# Designing a minibinder for the peptide chaperone PqqD

The target is PqqD, the pyrroloquinoline quinone biosynthesis peptide chaperone from Pseudomonadota.

Target sequence: MRRGEVGASKTLSRADRPRLPAYVRLQRDETRESWVLQGPERVLLLDETSKEILDLCNGERSVAAIVTMLCEAYDAPVAVIEQDVLAVLRLLADKRLLDWRASDETA

Starting binder sequence: PYFFVEEAEGEGLEYRLSDEVQLALFRENFEEFIEMVREGASEEEILRNARDLVEFLRIYLERRQ

Structure prediction before any mutation:
């Protein structure tokens, strides 16, 4: 009964609702002609597709909803898009450049 | 390859901010927070932003380790 309950949900998942904290800014770097994500201790260069993901992170859309919207814009398998989106968002969360609201357990 | 993040390897894909710049950014964020409260932000928005400012400061303190 105690066994098997390892790994509390501390990892961003498809049901969660990602958002940028108020101190993290998406900015256009005119000198580099690229997008950057400015955080409290670092600046990260973004490619165009990562910027598009972050534009959809408003704290109300789940990752699943974000993936659905991206699938409508790109003609690609949903499973591949979901894997890529989760990888981007988890990387940013590890760098503390992204926060998220846990969904209620079922919604 | 559909979506990816460029790896941060210290080769110009990301760079770190000096302590002086971090503190200036903290002040700027704090001033914006005060202004949103003056403009009538909801209690939920105030609490969320206050938590963000605490996290900012926590990140700053951890970096000094």
């Amino acid at each position: 009964m105690r066994r098997g309950e390892v790994g509390a949900s501390k990892t961003l998942s498809r049901a969660d609702r990602p958002r940028l904290p108020a101190y993290v800014r998406l900015q256009r770097d005119e000198t580099r002609e690229s997008w950057v994500l400015q955080g409290p201790e670092r600046v990260l260069l973004l490619d165009e597709t990562s910027k598009e993901i972050l534009d959809l992170c408003n704290g109300e859309r789940s990752v699943a909803a974000i993936v659905t919207m991206l699938c409508e814009a790109y003609d690609a398998p949903v499973a591949v898009i979901e894997q890529d989106v989760l990888a981007v968002l988890r990387l940013l969360a590890d760098k503390r450049l992204l926060d998220w609201r846990a969904s209620d357990e079922t919604a | 390859p559909y979506f990816f993040v460029e790896e941060a390897e210290g080769e110009g894909l990301e760079y770190r901010l000096s302590d002086e710049v971090q503190l200036a950014l903290f002040r700027e964020n704090f001033e914006e927070f005060i202004e949103m409260v003056r403009e009538g932000a909801s209690e939920e928005e105030i609490l969320r932003n206050a938590r963000d400012l605490v996290e900012f400061l926590r990140i700053y303190l951890e970096r000094r380790q």

All structures and outcomes here are computed, so every statement about binding is a prediction rather than a measurement.

## The second helix and its surroundings

The first trial puts glutamate in place of Arg48, in the binder's second helix, and the design ranks better. The arginine lay against the target's Arg19, positive charge beside positive charge. Glutamate keeps that packing and forms salt bridges to both Arg19 and Arg101, which probably explains the gain. The pose also shifts: the binder's Tyr15 gains packing on the target's Arg32 and Leu45, while its Phe3 leaves Ile53, Leu70 and Tyr74. Glu48 is carried forward.

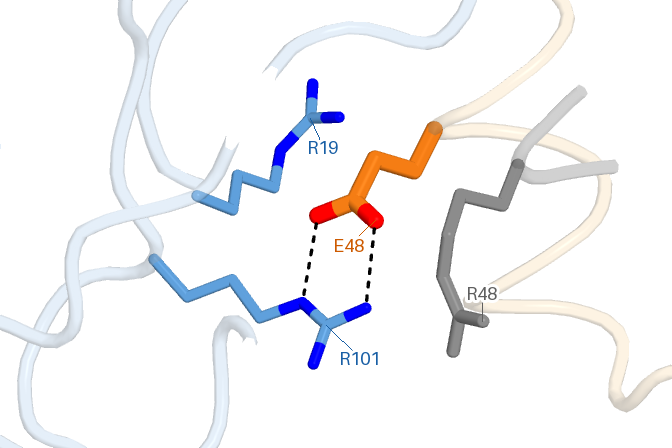
Glutamate in place of binder Arg48 near the target's Arg19 and Arg101, with the old side chain gray, the new one orange and target residues blue. Each close-up shows one of several predicted models, with close polar atoms joined by dashes; only those that persist from model to model count as bonds in the text.

Next come valine in place of Phe3 and serine in place of Arg63, a pair that ranks better and is kept. Phe3, in the binder's opening loop, no longer had a steady contact, and valine only grazes the target's Asp47. Arg63, in the second helix, formed a salt bridge with the target's Glu41 but sat near its Arg42; serine just brushes Glu41. Relief of that repulsion may help, but neither swap can be credited alone.

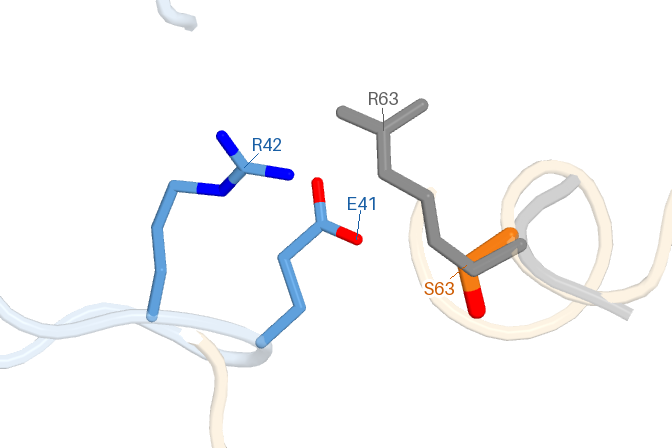
Serine in place of binder Arg63, with the target's Glu41 and Arg42.

Isoleucine in place of Leu13, together with leucine in place of Glu48, ranks worse than the best design so far. Binder position 13, in a loop, keeps its backbone hydrogen bond to the target's Leu45. Leu48 still packs on the target's Arg19 but cannot form either salt bridge. That loss is the likelier cause, although the pose shifts and the binder's Glu44 picks up a bridge to Arg101.

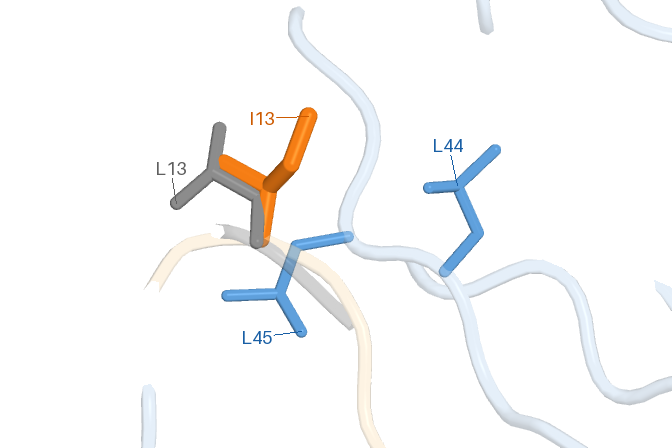
Isoleucine in place of binder Leu13, with the target's Leu44 and Leu45.

With lysine in place of Glu48, the design ranks far worse. Packing on the target's Arg19 survives, but both salt bridges vanish and a positive group now faces a positive patch. A new hydrogen bond from the binder's Asn29 to the target's Arg25 does not make up the difference.

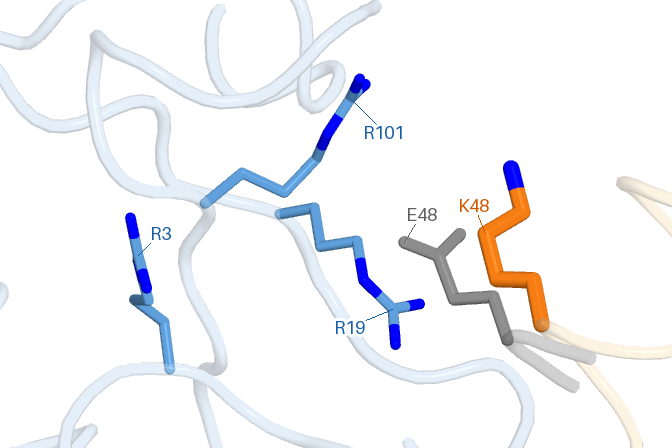
Lysine in place of binder Glu48, with the target's Arg3, Arg19 and Arg101.

Arginine in place of Glu48 restores the starting residue and ranks worse. In a shifted pose, it too packs on the target's Arg19 without any salt bridge, suggesting that contact alone is not enough here.

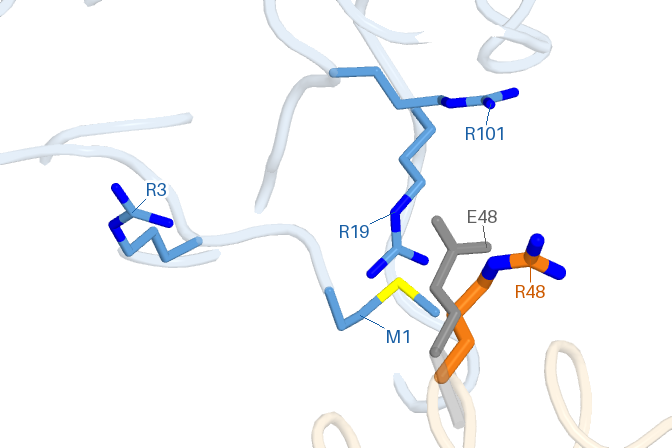
Arginine in place of binder Glu48, with the target's Met1, Arg3, Arg19 and Arg101.

## The opening loop, the strand and the helical face

Phenylalanine in place of Tyr2 leaves the ranking about level. The binder's tyrosine packed on the target's Asp47 and made a backbone hydrogen bond with it. The pose shifts and phenylalanine finds no steady partner, so those contacts appear dispensable. Tyr2 stays.

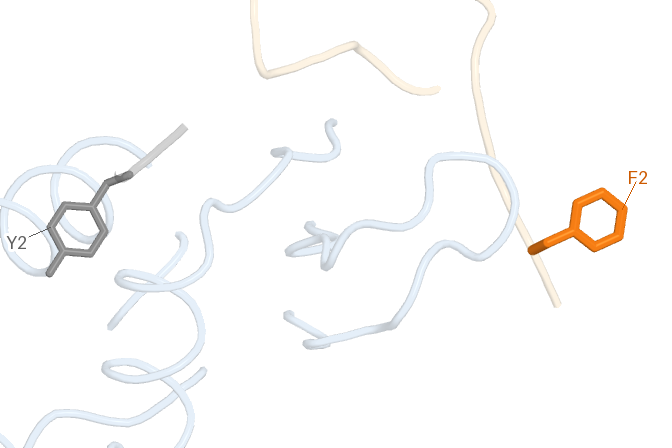
Phenylalanine in place of binder Tyr2, with the old binder laid onto the new pose and no target residue near enough to draw.

A trial with histidine in place of Val3 and tyrosine in place of Ala8 also ranks about the same, and is not kept. The original loop residues only skimmed the target's Asp47 and Lys95, respectively, and neither replacement makes a lasting contact. There was apparently little to lose.

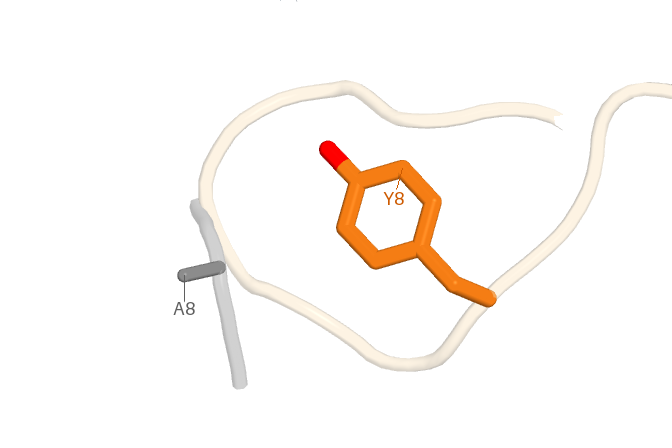
Tyrosine in place of binder Ala8, with the old binder laid onto the new pose and no target residue near enough to draw.

Combining tryptophan in place of Arg16 with methionine in place of Ile59 gives no real change in rank. On the binder's strand, tryptophan packs against the target's Glu41 and Arg42, which arginine hardly reached. On the second helix, methionine keeps the target's Tyr23, Pro40 and Arg96 but loses Glu41 as the pose shifts. The effects may cancel or may both be small; neither swap is retained.

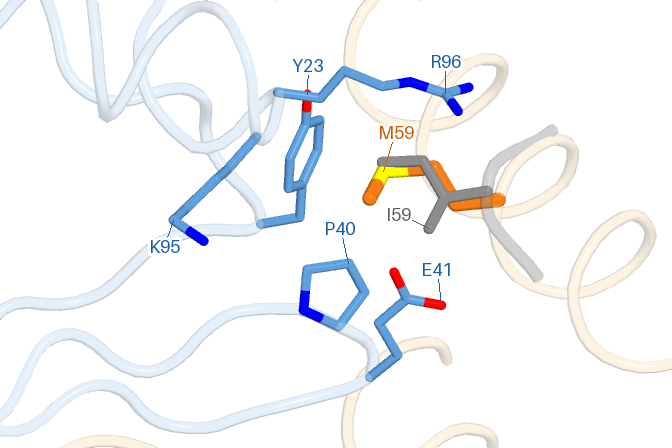
Methionine in place of binder Ile59, with the target's Tyr23, Pro40, Glu41, Lys95 and Arg96.

Tyrosine in place of Glu48 ranks far worse. In a shifted pose, it packs on the target's Arg19 and Arg101 and hydrogen bonds to both, yet it is neutral. Every alternative tried at this position lacks glutamate's negative charge, which therefore seems to matter more than simply reaching the arginines.

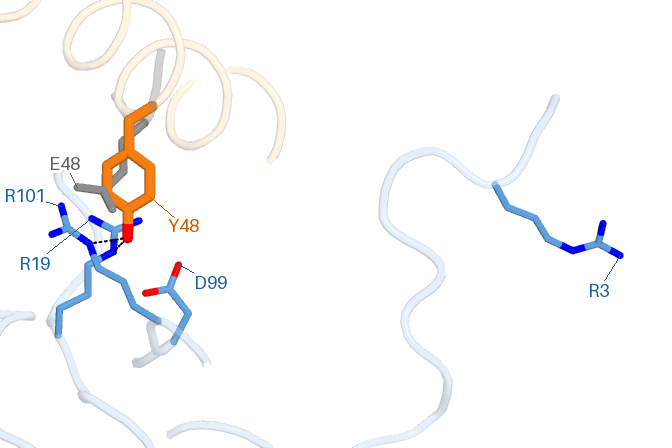
Tyrosine in place of binder Glu48, with the target's Arg3, Arg19, Asp99 and Arg101.

The ranking holds roughly steady with serine in place of Tyr2. Serine gives up the target's Asp47 and lightly touches Asp84, while the binder's Phe4 gains a backbone hydrogen bond to the target's Ser50. This loop position seems not to need an aromatic ring, and the swap is not adopted.

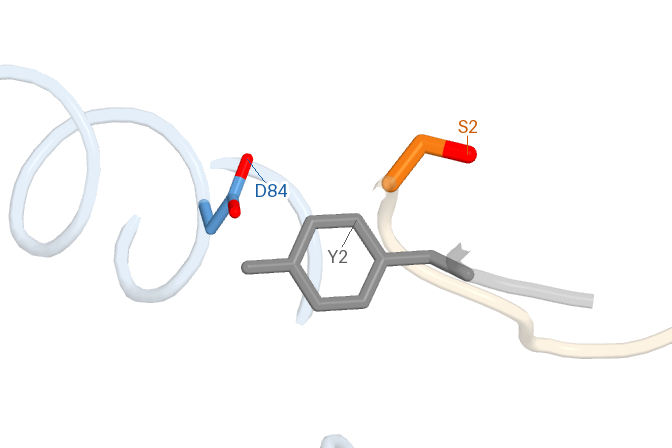
Serine in place of binder Tyr2 near the target's Asp84, with the old binder laid onto the new pose.

## The middle of the second helix

Valine in place of Asp52 ranks far worse. The binder's aspartate, though close to the target's Asp99, formed a salt bridge with Arg19, hydrogen bonded to the backbone of Ala22 and packed on Pro21, Ala22 and Tyr23. Valine keeps only the packing on Ala22 and Tyr23. The pose shifts and the binder's Glu48 also loses Arg19, so Asp52 probably helps position the whole helix. New contacts in the opening loop do not compensate.

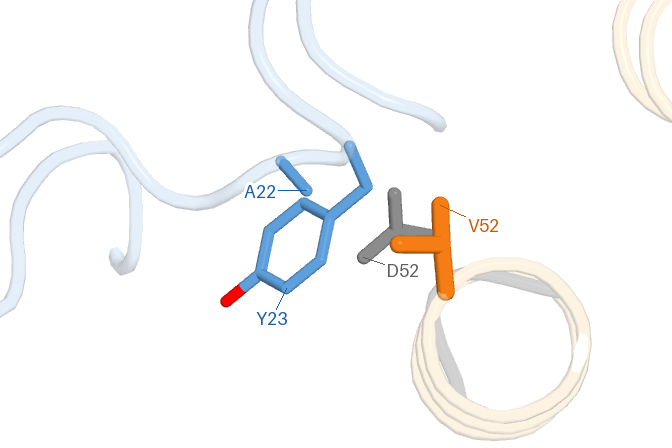
Valine in place of binder Asp52 near the target's Ala22 and Tyr23, with the old binder laid onto the new pose.

The design ranks worse with tyrosine in place of Asp52. The ring packs on the target's Tyr23 and Arg25, but the bonds to Arg19 and Ala22 are gone. In the shifted pose, the binder's Glu32 also loses its salt bridge to Arg25. Both replacements point to a need for a short, acidic side chain here.

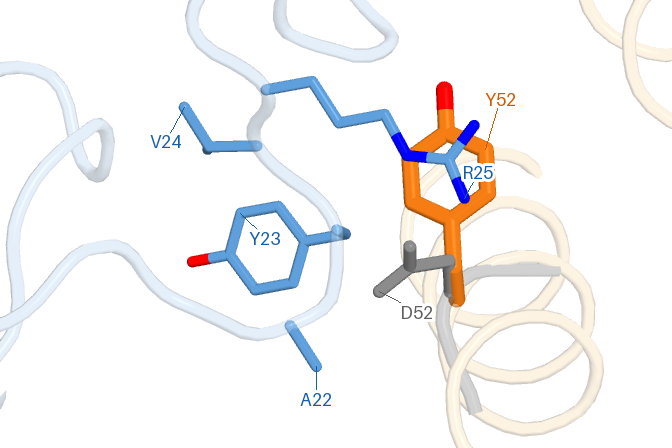
Tyrosine in place of binder Asp52 near the target's Ala22, Tyr23, Val24 and Arg25, with the old binder laid onto the new pose.

One helical turn along, methionine in place of Glu55 ranks better and joins the best design so far. Glutamate packed on the target's Tyr23 and formed a salt bridge with Arg96; methionine packs on both, with a shift in pose. An exposed salt bridge can be worth little because water competes for both charges. A flexible nonpolar chain may do better against the tyrosine ring and the arginine's hydrocarbon stem.

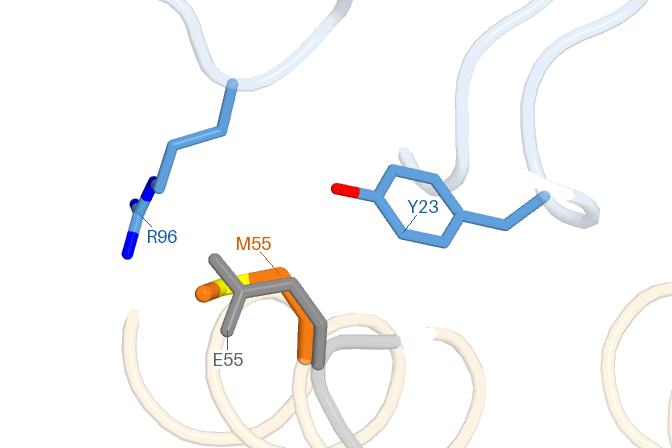
Methionine in place of binder Glu55, with the target's Tyr23 and Arg96.

## The amino terminus and the two helices

Tryptophan in place of Pro1 ranks far worse. The binder's proline only brushed the target's Gln27 and Gln38, and the variant cannot be placed reliably on the target. Such light contacts do not explain so large a drop.

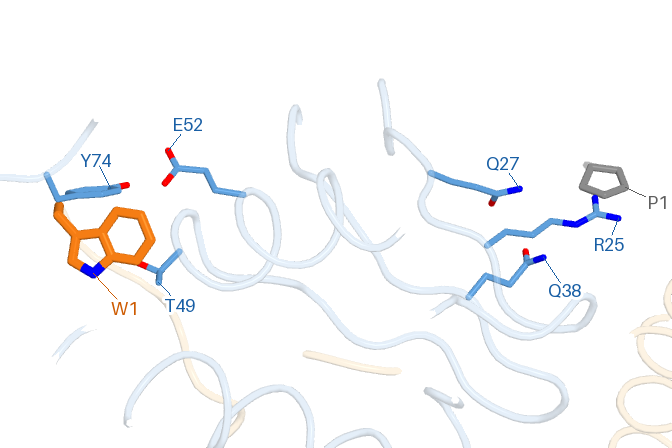
Tryptophan in place of binder Pro1, laid onto the earlier pose, with the target's Arg25, Gln27, Gln38, Thr49, Glu52 and Tyr74.

Lysine in place of Glu48, now paired with isoleucine in place of Arg51, ranks far worse. Lysine trades the salt bridges for like charges near the target's Arg19 and Arg101. Binder position 51 goes from no steady contact to grazing the target's Arg3, and the binder's Met55 loses its packing on Arg96. The earlier result with lysine alone makes it the likely cause.

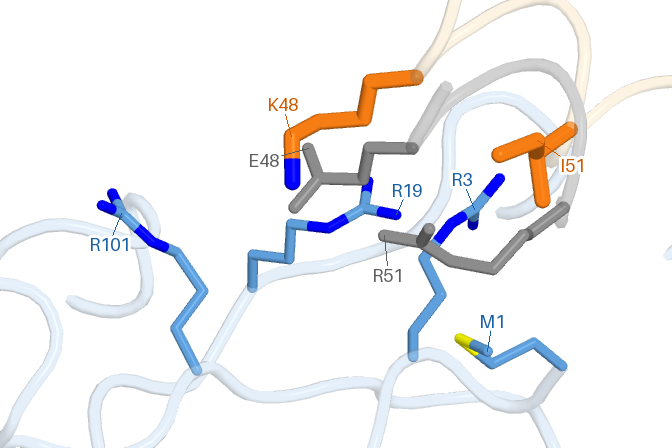
Lysine in place of binder Glu48 and isoleucine in place of Arg51, with the target's Met1, Arg3, Arg19 and Arg101.

In the binder's first helix, aspartate in place of Gln22 ranks worse. Glutamine packed on the target's Glu41. Aspartate packs on Pro40 and hydrogen bonds to the Glu41 backbone, while the binder's Ile59 loses contact with Glu41. The shorter, charged side chain may fit less well beside this acidic residue.

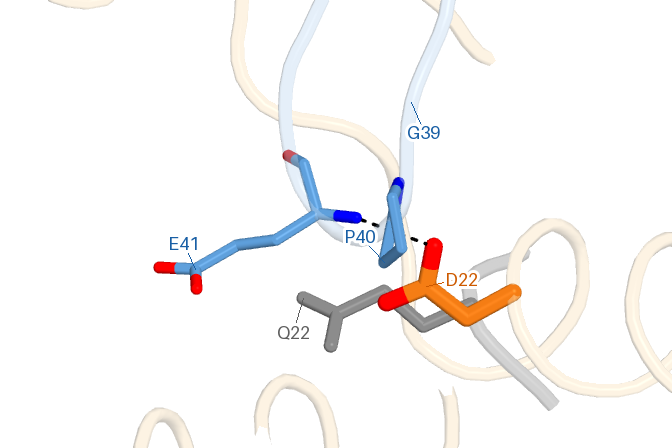
Aspartate in place of binder Gln22, with the target's Gly39, Pro40 and Glu41.

Isoleucine in place of Gln22 ranks far worse. No trustworthy pose emerges, so there are no new contacts to compare with glutamine's packing on the target's Glu41. Together, the two swaps tentatively suggest that glutamine's length and neutral polar tip suit this spot.

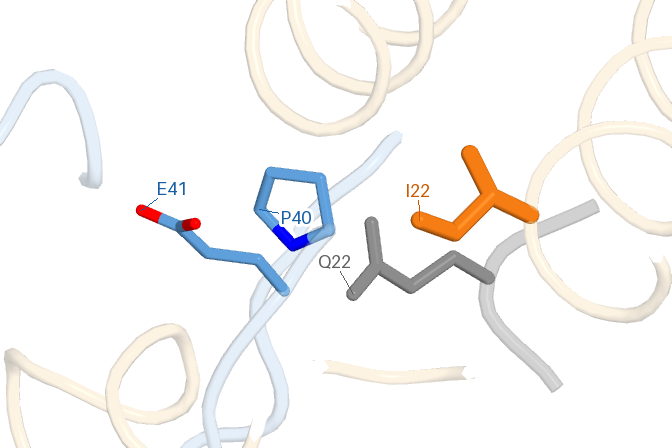
Isoleucine in place of binder Gln22, laid onto the earlier pose, with the target's Pro40 and Glu41.

## What PqqD wants from a binder

The best design overall carries Val3, Glu48, Ser63 and Met55. It ranks far better than the start, and its interface is predicted with confidence.

Final binder sequence: PYVFVEEAEGEGLEYRLSDEVQLALFRENFEEFIEMVREGASEEEILENARDLVMFLRIYLESRQ

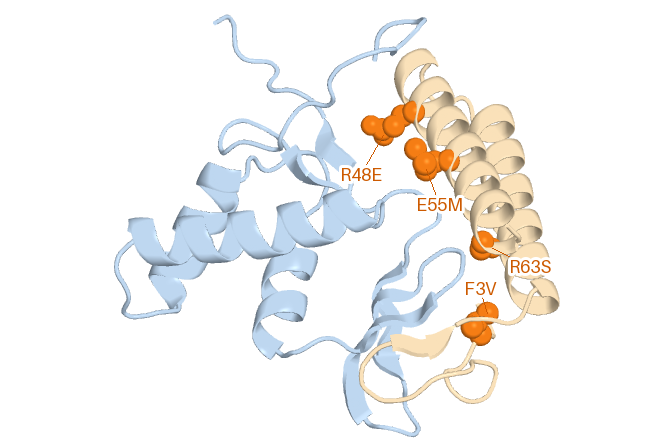
The whole final complex, with the target pale blue, the binder pale orange and side chains that differ from the start as orange spheres.

The predictions favor acidic side chains at binder positions 48 and 52: glutamate bridging the target's Arg19 and Arg101, and aspartate joining Arg19 to the Ala22 backbone. They favor methionine at 55 against the target's Tyr23 and Arg96, beside the nonpolar Phe56 and Ile59 that cover Tyr23 and Pro40, and they favor keeping glutamine at 22.

The modelled interface also rests on backbone hydrogen bonds from binder residues 13, 15 and 17 to the target's Leu45, Val43 and Glu41. Salt bridges link the binder's Glu14 to Arg42, Glu28 and Glu32 to Arg25, and Glu62 to Arg96, although none of these is tested by a swap.

Binder positions 2, 3 and 8 appear tolerant. The predictions argue against positive or neutral residues at 48, valine or tyrosine at 52, aspartate or isoleucine at 22, and tryptophan at the amino terminus.